Biochemist: Which surface of the target does the binder cover?

Structural biologist: A largely helical face of a WD40 repeat domain-containing protein from the Terrabacteria group, along with neighbouring loops. It mixes aromatic and aliphatic patches with positively charged side chains.

Biochemist: The binder is a 91-residue minibinder, and these are the sequences.

Target: MSKTFILDLATNQRVALFNPRQQNWNTHFAWSEDGVYVLGKTAVGRATVDALQMNNHRIVKSRFLWVAAGWHPPADV

Starting binder: MDWNKIQLISFLSSVVNLDDDDIGDDEDYKEMKKAGKEILDVLDAIDKLADKPDVTDKDVEKVIKKHKKHKNVNPSIKKLFKATLKFLKSQ

Here is the predicted structure of the unmutated complex.
């Protein structure tokens, strides 16, 4: 099965990007304390956050809205 | 795997930032990009309404009607979007 790979600049190694159909979110990511940023916990997680720009301003603004609504960070999972 | 809706939205909407050349023939990422484009379209609409001082029923209905055709977005994510739009109206 083909995978999407990127170069991890920190280690100069190719890593496969996170695949939610095969991998567990909590292994590779965490929320910042305020819930608005995604933090990479592993090389896969860090590479994915960087390559996909998972903290771009638009999604951060949306997460801020969901925090304001009381729906995020996850308290109901 | 139990996915939080906000985790999934965060990931899928960000897949659109990958070039098709980087994705190549990864069928999982191709499908995720389709869903991500639809999710991003709704996030753009939410972003615009979040800046309005008075979000009306008509504002919310326009967004829901516009995105009614989306077929690549999980129903639970659609429910969160509807709840988000109602929250903006109640602000």
């Amino acid at each position: 099965m083909s995978k999407t790979f990127i170069l991890d600049l920190a280690t100069n190694q190719r890593v496969a990007l996170f695949n939610p159909r095969q991998q567990n979110w909590n292994t590779h990511f965490a929320w910042s304390e305020d819930g608005v940023y995604v933090l990479g916990k592993t090389a896969v997680g860090r590479a994915t956050v960087d390559a996909l720009q998972m903290n771009n301003h638009r999604i951060v603004k949306s997460r801020f809205l969901w925090v304001a609504a009381g729906w995020h960070p996850p308290a109901d999972v | 795997m139990d996915w939080n809706k906000i985790q999934l939205i965060s990931f899928l909407s960000s897949v659109v930032n990958l070039d098709d050349d980087d994705i190549g023939d990864d069928e999982d990422y191709k499908e995720m990009k389709k869903a991500g484009k639809e999710i991003l379209d709704v996030l753009d609409a939410i972003d615009k309404l979040a800046d309005k001082p008075d979000v009306t029923d008509k504002d919310v209905e326009k967004v829901i009607k516009k995105h009614k055709k989306h077929k690549n977005v999980n129903p639970s994510i659609k429910k969160l979007f509807k709840a988000t739009l109602k929250f903006l109206k109640s602000q």

Structural biologist: Every structure and binding effect we discuss is computed, not measured. Each round mutates the binder and is compared with the parent sequence, the best design up to that point.

Biochemist: Round one is Leu80Phe, in the fourth helix.

Structural biologist: It is a predicted gain, and joins the parent sequence. Leucine already rests against the target's Trp66 and Trp71, and phenylalanine keeps the same partners. Its broader aromatic face probably fits those tryptophans better.

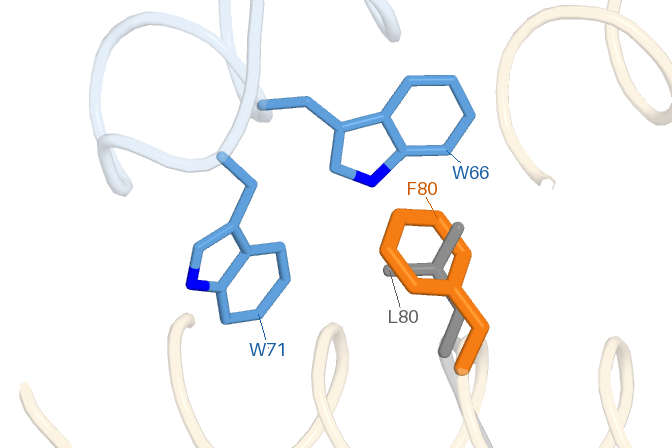
Leu80Phe beside Trp66 and Trp71, with the old side chain gray, the new one orange and target residues blue. Throughout, dashed lines are the polar contacts of just the one model drawn; the text follows the consensus of the predictions, so the two can differ.

Biochemist: What about Leu18Glu, in the loop after the first helix?

Structural biologist: That is a large predicted loss. Glutamate still reaches the target's Leu17 and Leu52, but putting a charge against those oily side chains is probably costly. The binder's Asp26 also loses its hydrogen bond to the backbone of target Thr4.

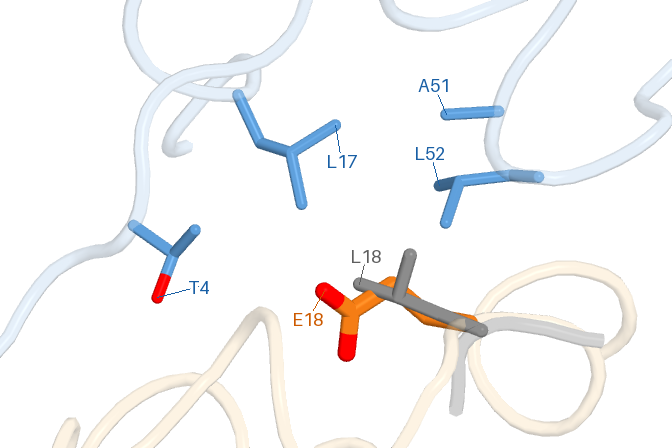
Leu18Glu with target Thr4, Leu17, Ala51 and Leu52.

Biochemist: And Tyr29Phe + Asp47Asn, both in the second helix?

Structural biologist: The pair is predicted to be harmless, with no advantage. Phe29 gives up tyrosine's hydrogen bond to the backbone of target Phe18, but keeps Leu17 and adds Thr4 and Asn19. Asn47 trades a salt bridge with target Lys61 for hydrogen bonds to Arg58, Lys61 and Ser62. The parent sequence stays.

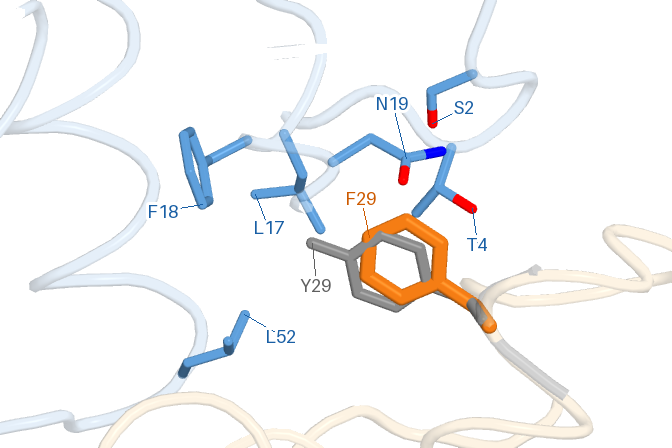
Tyr29Phe near target Thr4, Leu17, Phe18 and Asn19.

Biochemist: How does Leu12Thr fare?

Structural biologist: The model sees no real change. Neither residue at this first-helix position holds a lasting contact with the target, which may be why a smaller, more polar side chain is tolerated.

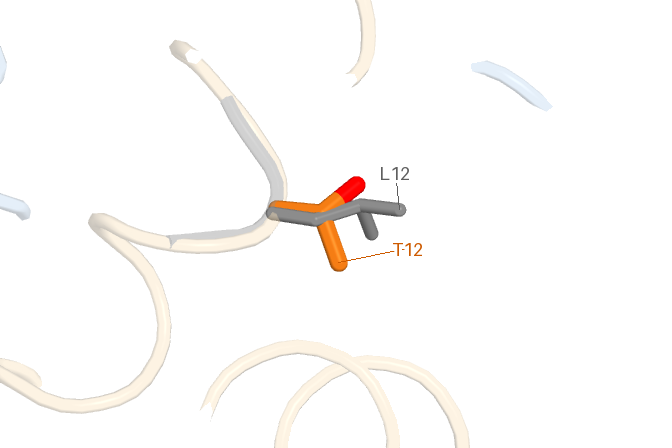
Leu12Thr, with no target residue close enough to draw.

Biochemist: Ser10Asp puts a charge in the same helix.

Structural biologist: It is predicted to be neutral. Serine's hydrogen bond to target Arg63 becomes a salt bridge, and aspartate also touches Trp31 and Ile59. Meanwhile the binder's Ile6 and Gln7 lose Trp31, so gains and losses may cancel.

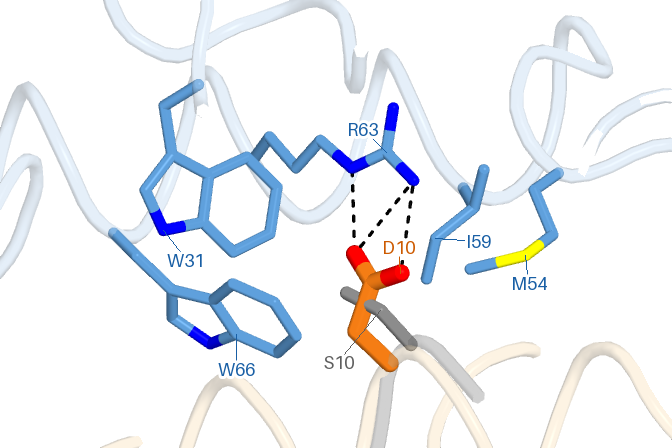
Ser10Asp with target Trp31, Ile59 and Arg63.

Biochemist: Next is Ile6Tyr + Phe80Leu.

Structural biologist: This is expected to hurt badly. Tyr6 keeps isoleucine's contacts with target Trp31, Trp66 and His72, and adds Trp71, including a backbone hydrogen bond. Leu80 retains both tryptophans but undoes the earlier gain. Tyrosine may also crowd the site, though the pair leaves its share unclear. Extra contacts need not mean a better design.

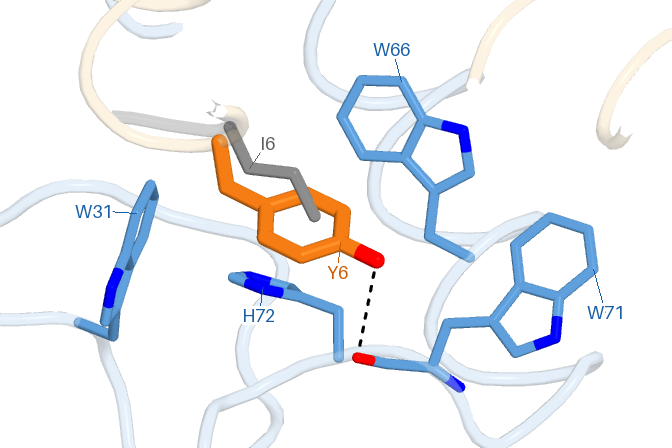
Ile6Tyr among target Trp31, Trp66, Trp71 and His72.

Biochemist: What does Tyr29Phe do alone?

Structural biologist: It is predicted to be harmless. The ring stays against target Leu17, while the hydrogen bond to Phe18 disappears with the hydroxyl. That bond seems dispensable, but removing it earns nothing.

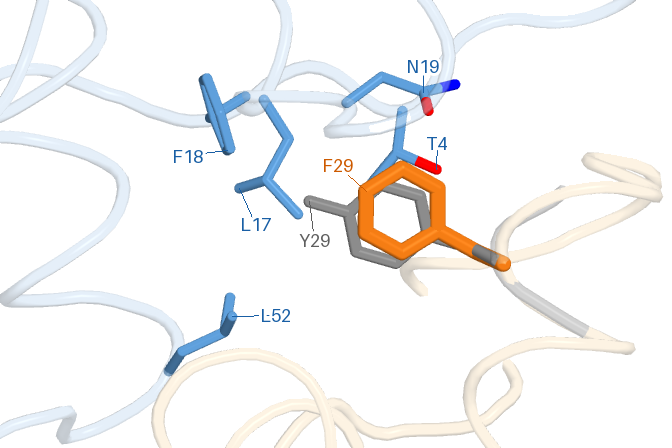
Tyr29Phe with target Leu17, Phe18 and Asn19.

Biochemist: And Trp3Asp + Leu18Tyr?

Structural biologist: By the model, binding is about as likely as before. In the first helix, position 3 leaves target Phe18, Pro20 and Trp25, and the aspartate hydrogen-bonds to Trp31 and His72. Tyr18 keeps target Leu17 and Leu52 and extends to the target's Thr4 and Ile6. Unlike glutamate, it offers an uncharged ring, which may suit that patch, although the mutations could offset each other.

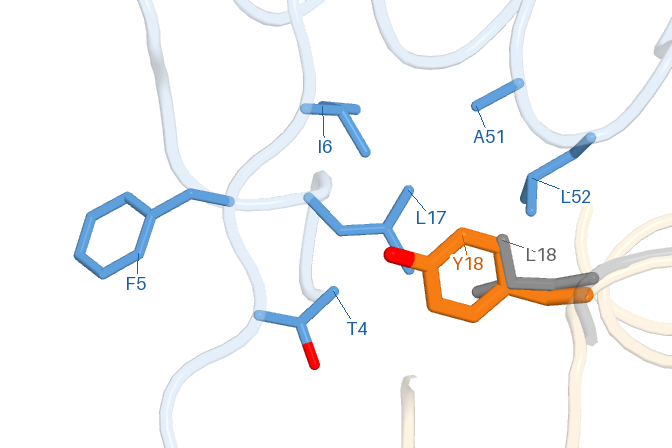
Leu18Tyr with target Thr4, Ile6, Leu17 and Leu52.

Biochemist: Back in the fourth helix, what about Thr84Ile?

Structural biologist: It comes out as a predicted loss. Threonine hydrogen-bonds to target Trp66, whereas isoleucine has no hydroxyl and leans on Trp71 instead. The binder's Leu43 also loses Trp66. A small polar group seems useful even beside these aromatic rings.

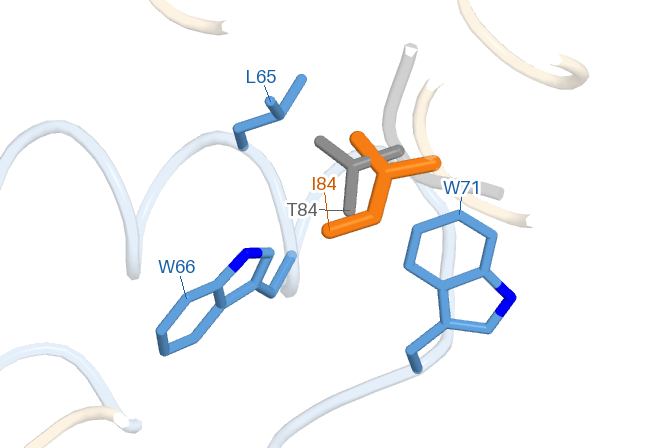
Thr84Ile beside target Leu65, Trp66 and Trp71.

Biochemist: Then comes Asp26Asn + Thr84Arg.

Structural biologist: Together they are predicted to be very harmful. Asp26, in the loop before the second helix, touches target Ser2 and Lys3 and hydrogen-bonds to Thr4; asparagine keeps no stable hold there. Arg84 lies against target Leu65 without the bond to Trp66. Polar attachments go at separate sites, and either could drive the loss.

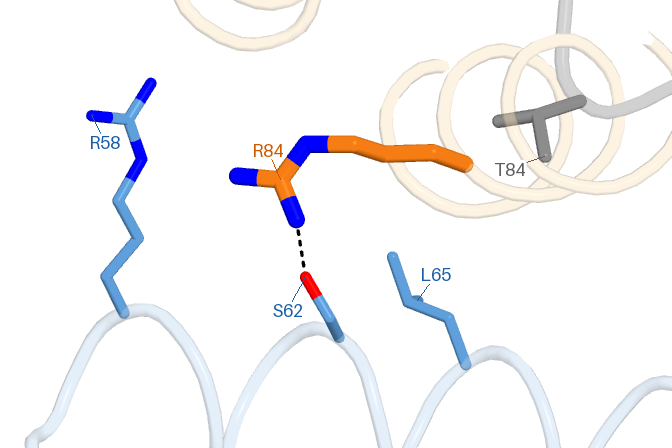
Thr84Arg near target Arg58, Ser62 and Leu65, with the old binder laid onto the new pose.

Biochemist: What happens with Asn17Met + Leu43Gln?

Structural biologist: That design is less likely to bind, by the model. Met17, in the first helix, stays against target Leu52 and Gln53 but lacks asparagine's hydrogen bond to the Leu52 backbone. Gln43, in the second, exchanges nonpolar contact with target Trp66 for a hydrogen bond to Ser62. Both reverse the local chemistry, so neither can be singled out.

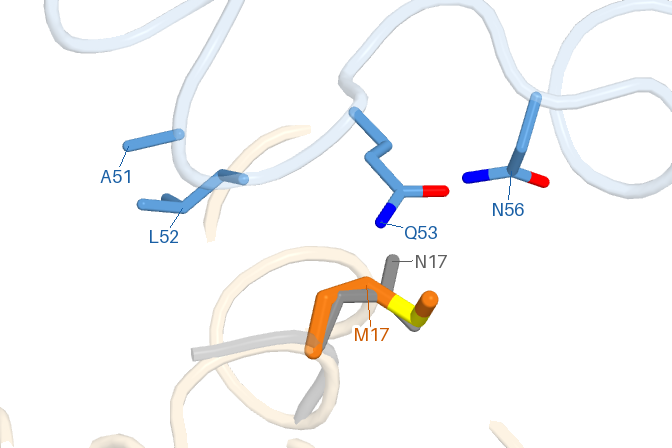
Asn17Met near target Leu52, Gln53 and Asn56.

Biochemist: How about Ser10Trp?

Structural biologist: It is expected to hurt. The indole touches target Trp31, Ile59, Ser62, Arg63 and Trp66 and hydrogen-bonds to His72. However, serine's hydrogen bond to Arg63 goes, and the binder's Asp47 loses Lys61. Since aspartate is tolerated, I infer that this spot suits a compact partner for the arginine.

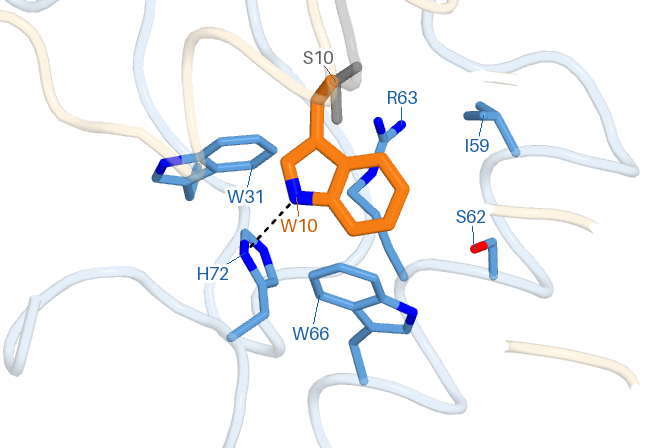
Ser10Trp among target Trp31, Ile59, Arg63, Trp66 and His72.

Biochemist: Asp26Ala + Asp28Gln removes two acidic side chains.

Structural biologist: The result is a predicted loss. Ala26 lets go of the target's N-terminal segment. Asp28, in the second helix, hydrogen-bonds to target Asn19 and pairs with Arg21, while glutamine only grazes Asn19. The binder's Glu31 loses its salt bridge to Arg21 too, suggesting that this whole polar edge loosens.

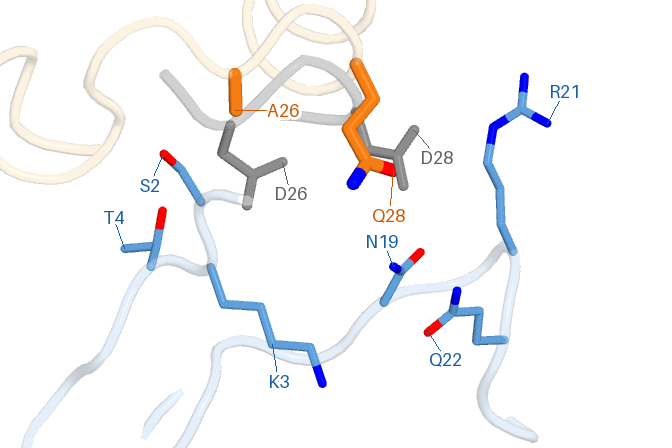
Asp26Ala + Asp28Gln with target Ser2, Lys3, Thr4, Asn19 and Arg21.

Biochemist: And Trp3Pro + Phe81Leu?

Structural biologist: This pair is predicted to be helpful, and both mutations join Phe80 in the parent sequence. Proline abandons tryptophan's contacts with target Phe18, Pro20 and Trp25 and merely brushes Pro74, while the binder's Leu8 now meets Pro20. Position 81, in the fourth helix, has no stable target contact either way. The contacts do not explain the gain. Proline can suit the start of a helix, but neither mutation is tested alone.

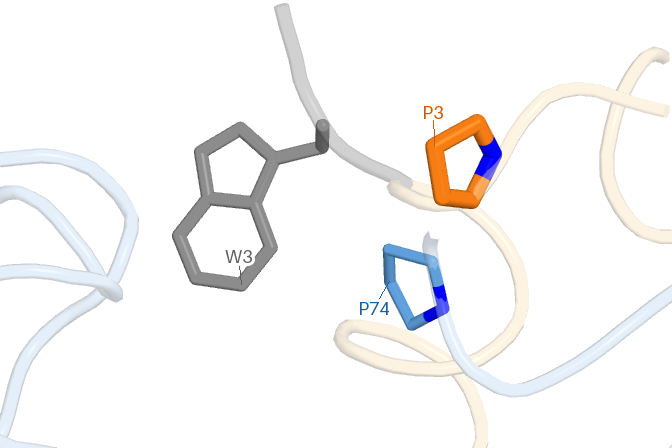
Trp3Pro near target Pro74, with the old binder laid onto the new pose.

Biochemist: What does Ser10Asp + Asp47Asn do on that background?

Structural biologist: It makes no appreciable predicted difference. Asp10 again forms a salt bridge with target Arg63, while Asn47 replaces the one to Lys61 with hydrogen bonds. The binder's Phe11 loses target Thr48 and Met54, so the interface rearranges without improving.

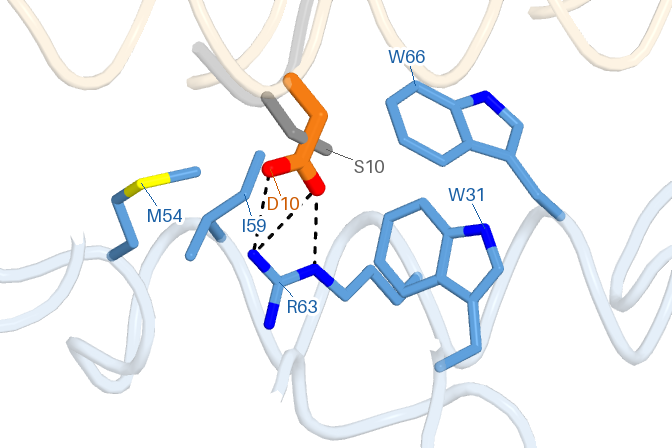
Ser10Asp with target Trp31, Met54, Ile59 and Arg63.

Biochemist: Ile6Val + Phe87Val shrinks two nonpolar residues.

Structural biologist: That is predicted to be harmful. Val6 still meets target Trp31, Trp66 and His72. Val87, in the fourth helix, keeps Trp71 but no longer reaches Leu65 or Ala69. The missing ring is a plausible cause, though a looser fit at position 6 could contribute.

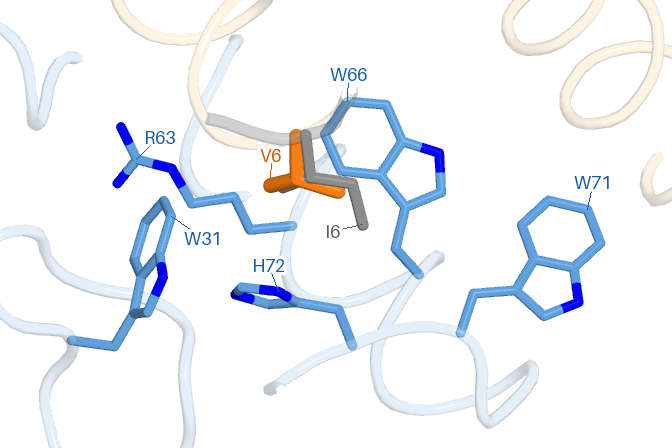
Ile6Val with target Trp31, Trp66 and His72.

Biochemist: And Asp47Asn by itself?

Structural biologist: It is expected neither to help nor to hurt. The salt bridge to target Lys61 again gives way to hydrogen bonds with Ser62 and the Arg58 backbone, plus one from the binder's backbone to Lys61. These apparently compensate for the charge. The parent sequence keeps aspartate.

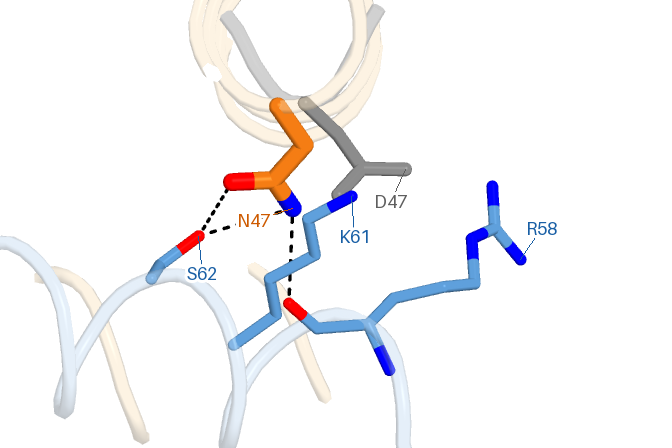
Asp47Asn with target Arg58, Lys61 and Ser62.

Biochemist: What about Ser14Phe + Leu18Ile?

Structural biologist: It is a large predicted loss, and the model cannot place the binder reliably, so new contacts are unknown. In the parent sequence, Ser14 of the first helix sits against target Leu52 and Met54, and Leu18 against Leu17 and Leu52. A ring may not fit where serine does, or isoleucine's branching may disturb the loop.

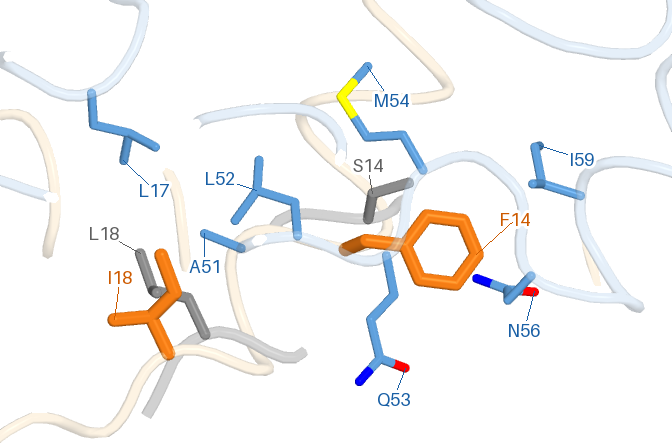
Ser14Phe + Leu18Ile with target Leu17, Leu52 and Met54.

Biochemist: Which design comes out best overall?

Structural biologist: The one carrying Trp3Pro + Leu80Phe + Phe81Leu. It is a predicted gain over the start, with a confidently modelled interface.

Final binder: MDPNKIQLISFLSSVVNLDDDDIGDDEDYKEMKKAGKEILDVLDAIDKLADKPDVTDKDVEKVIKKHKKHKNVNPSIKKFLKATLKFLKSQ

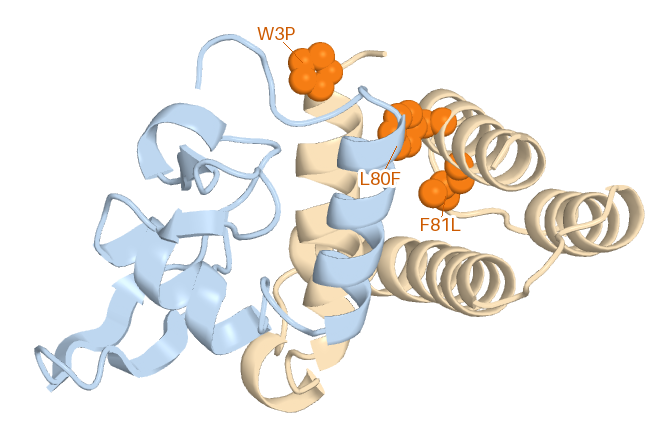
The whole final complex, with the target pale blue, the binder pale orange and side chains that differ from the start as orange spheres.

Biochemist: So what does this target want from a binder?

Structural biologist: The predictions favor nonpolar cover around the target's Trp66 and Trp71, supplied by the binder's Ile6, Leu43, Phe80 and Phe87, with the clearest evidence for an aromatic ring at 80. Binder Phe11, never varied, and Leu18 cover the patch around target Leu52.

They also favor well-placed polar groups: binder Thr84 for target Trp66, serine or aspartate at 10 for Arg63, and aspartate or asparagine at 47 near Lys61. Binder Asn17, Asp26 and Asp28 look worth keeping, though that evidence comes from paired mutations. Position 29 accepts tyrosine or phenylalanine, and position 3 needs no tryptophan.

Avoid glutamate at 18, tryptophan at 10 and replacing the hydroxyl at 84, and be wary of adding bulk at 6 or 14 or trimming 87. In these predictions, a side chain that matches its site counts for more than one that simply touches more of the target.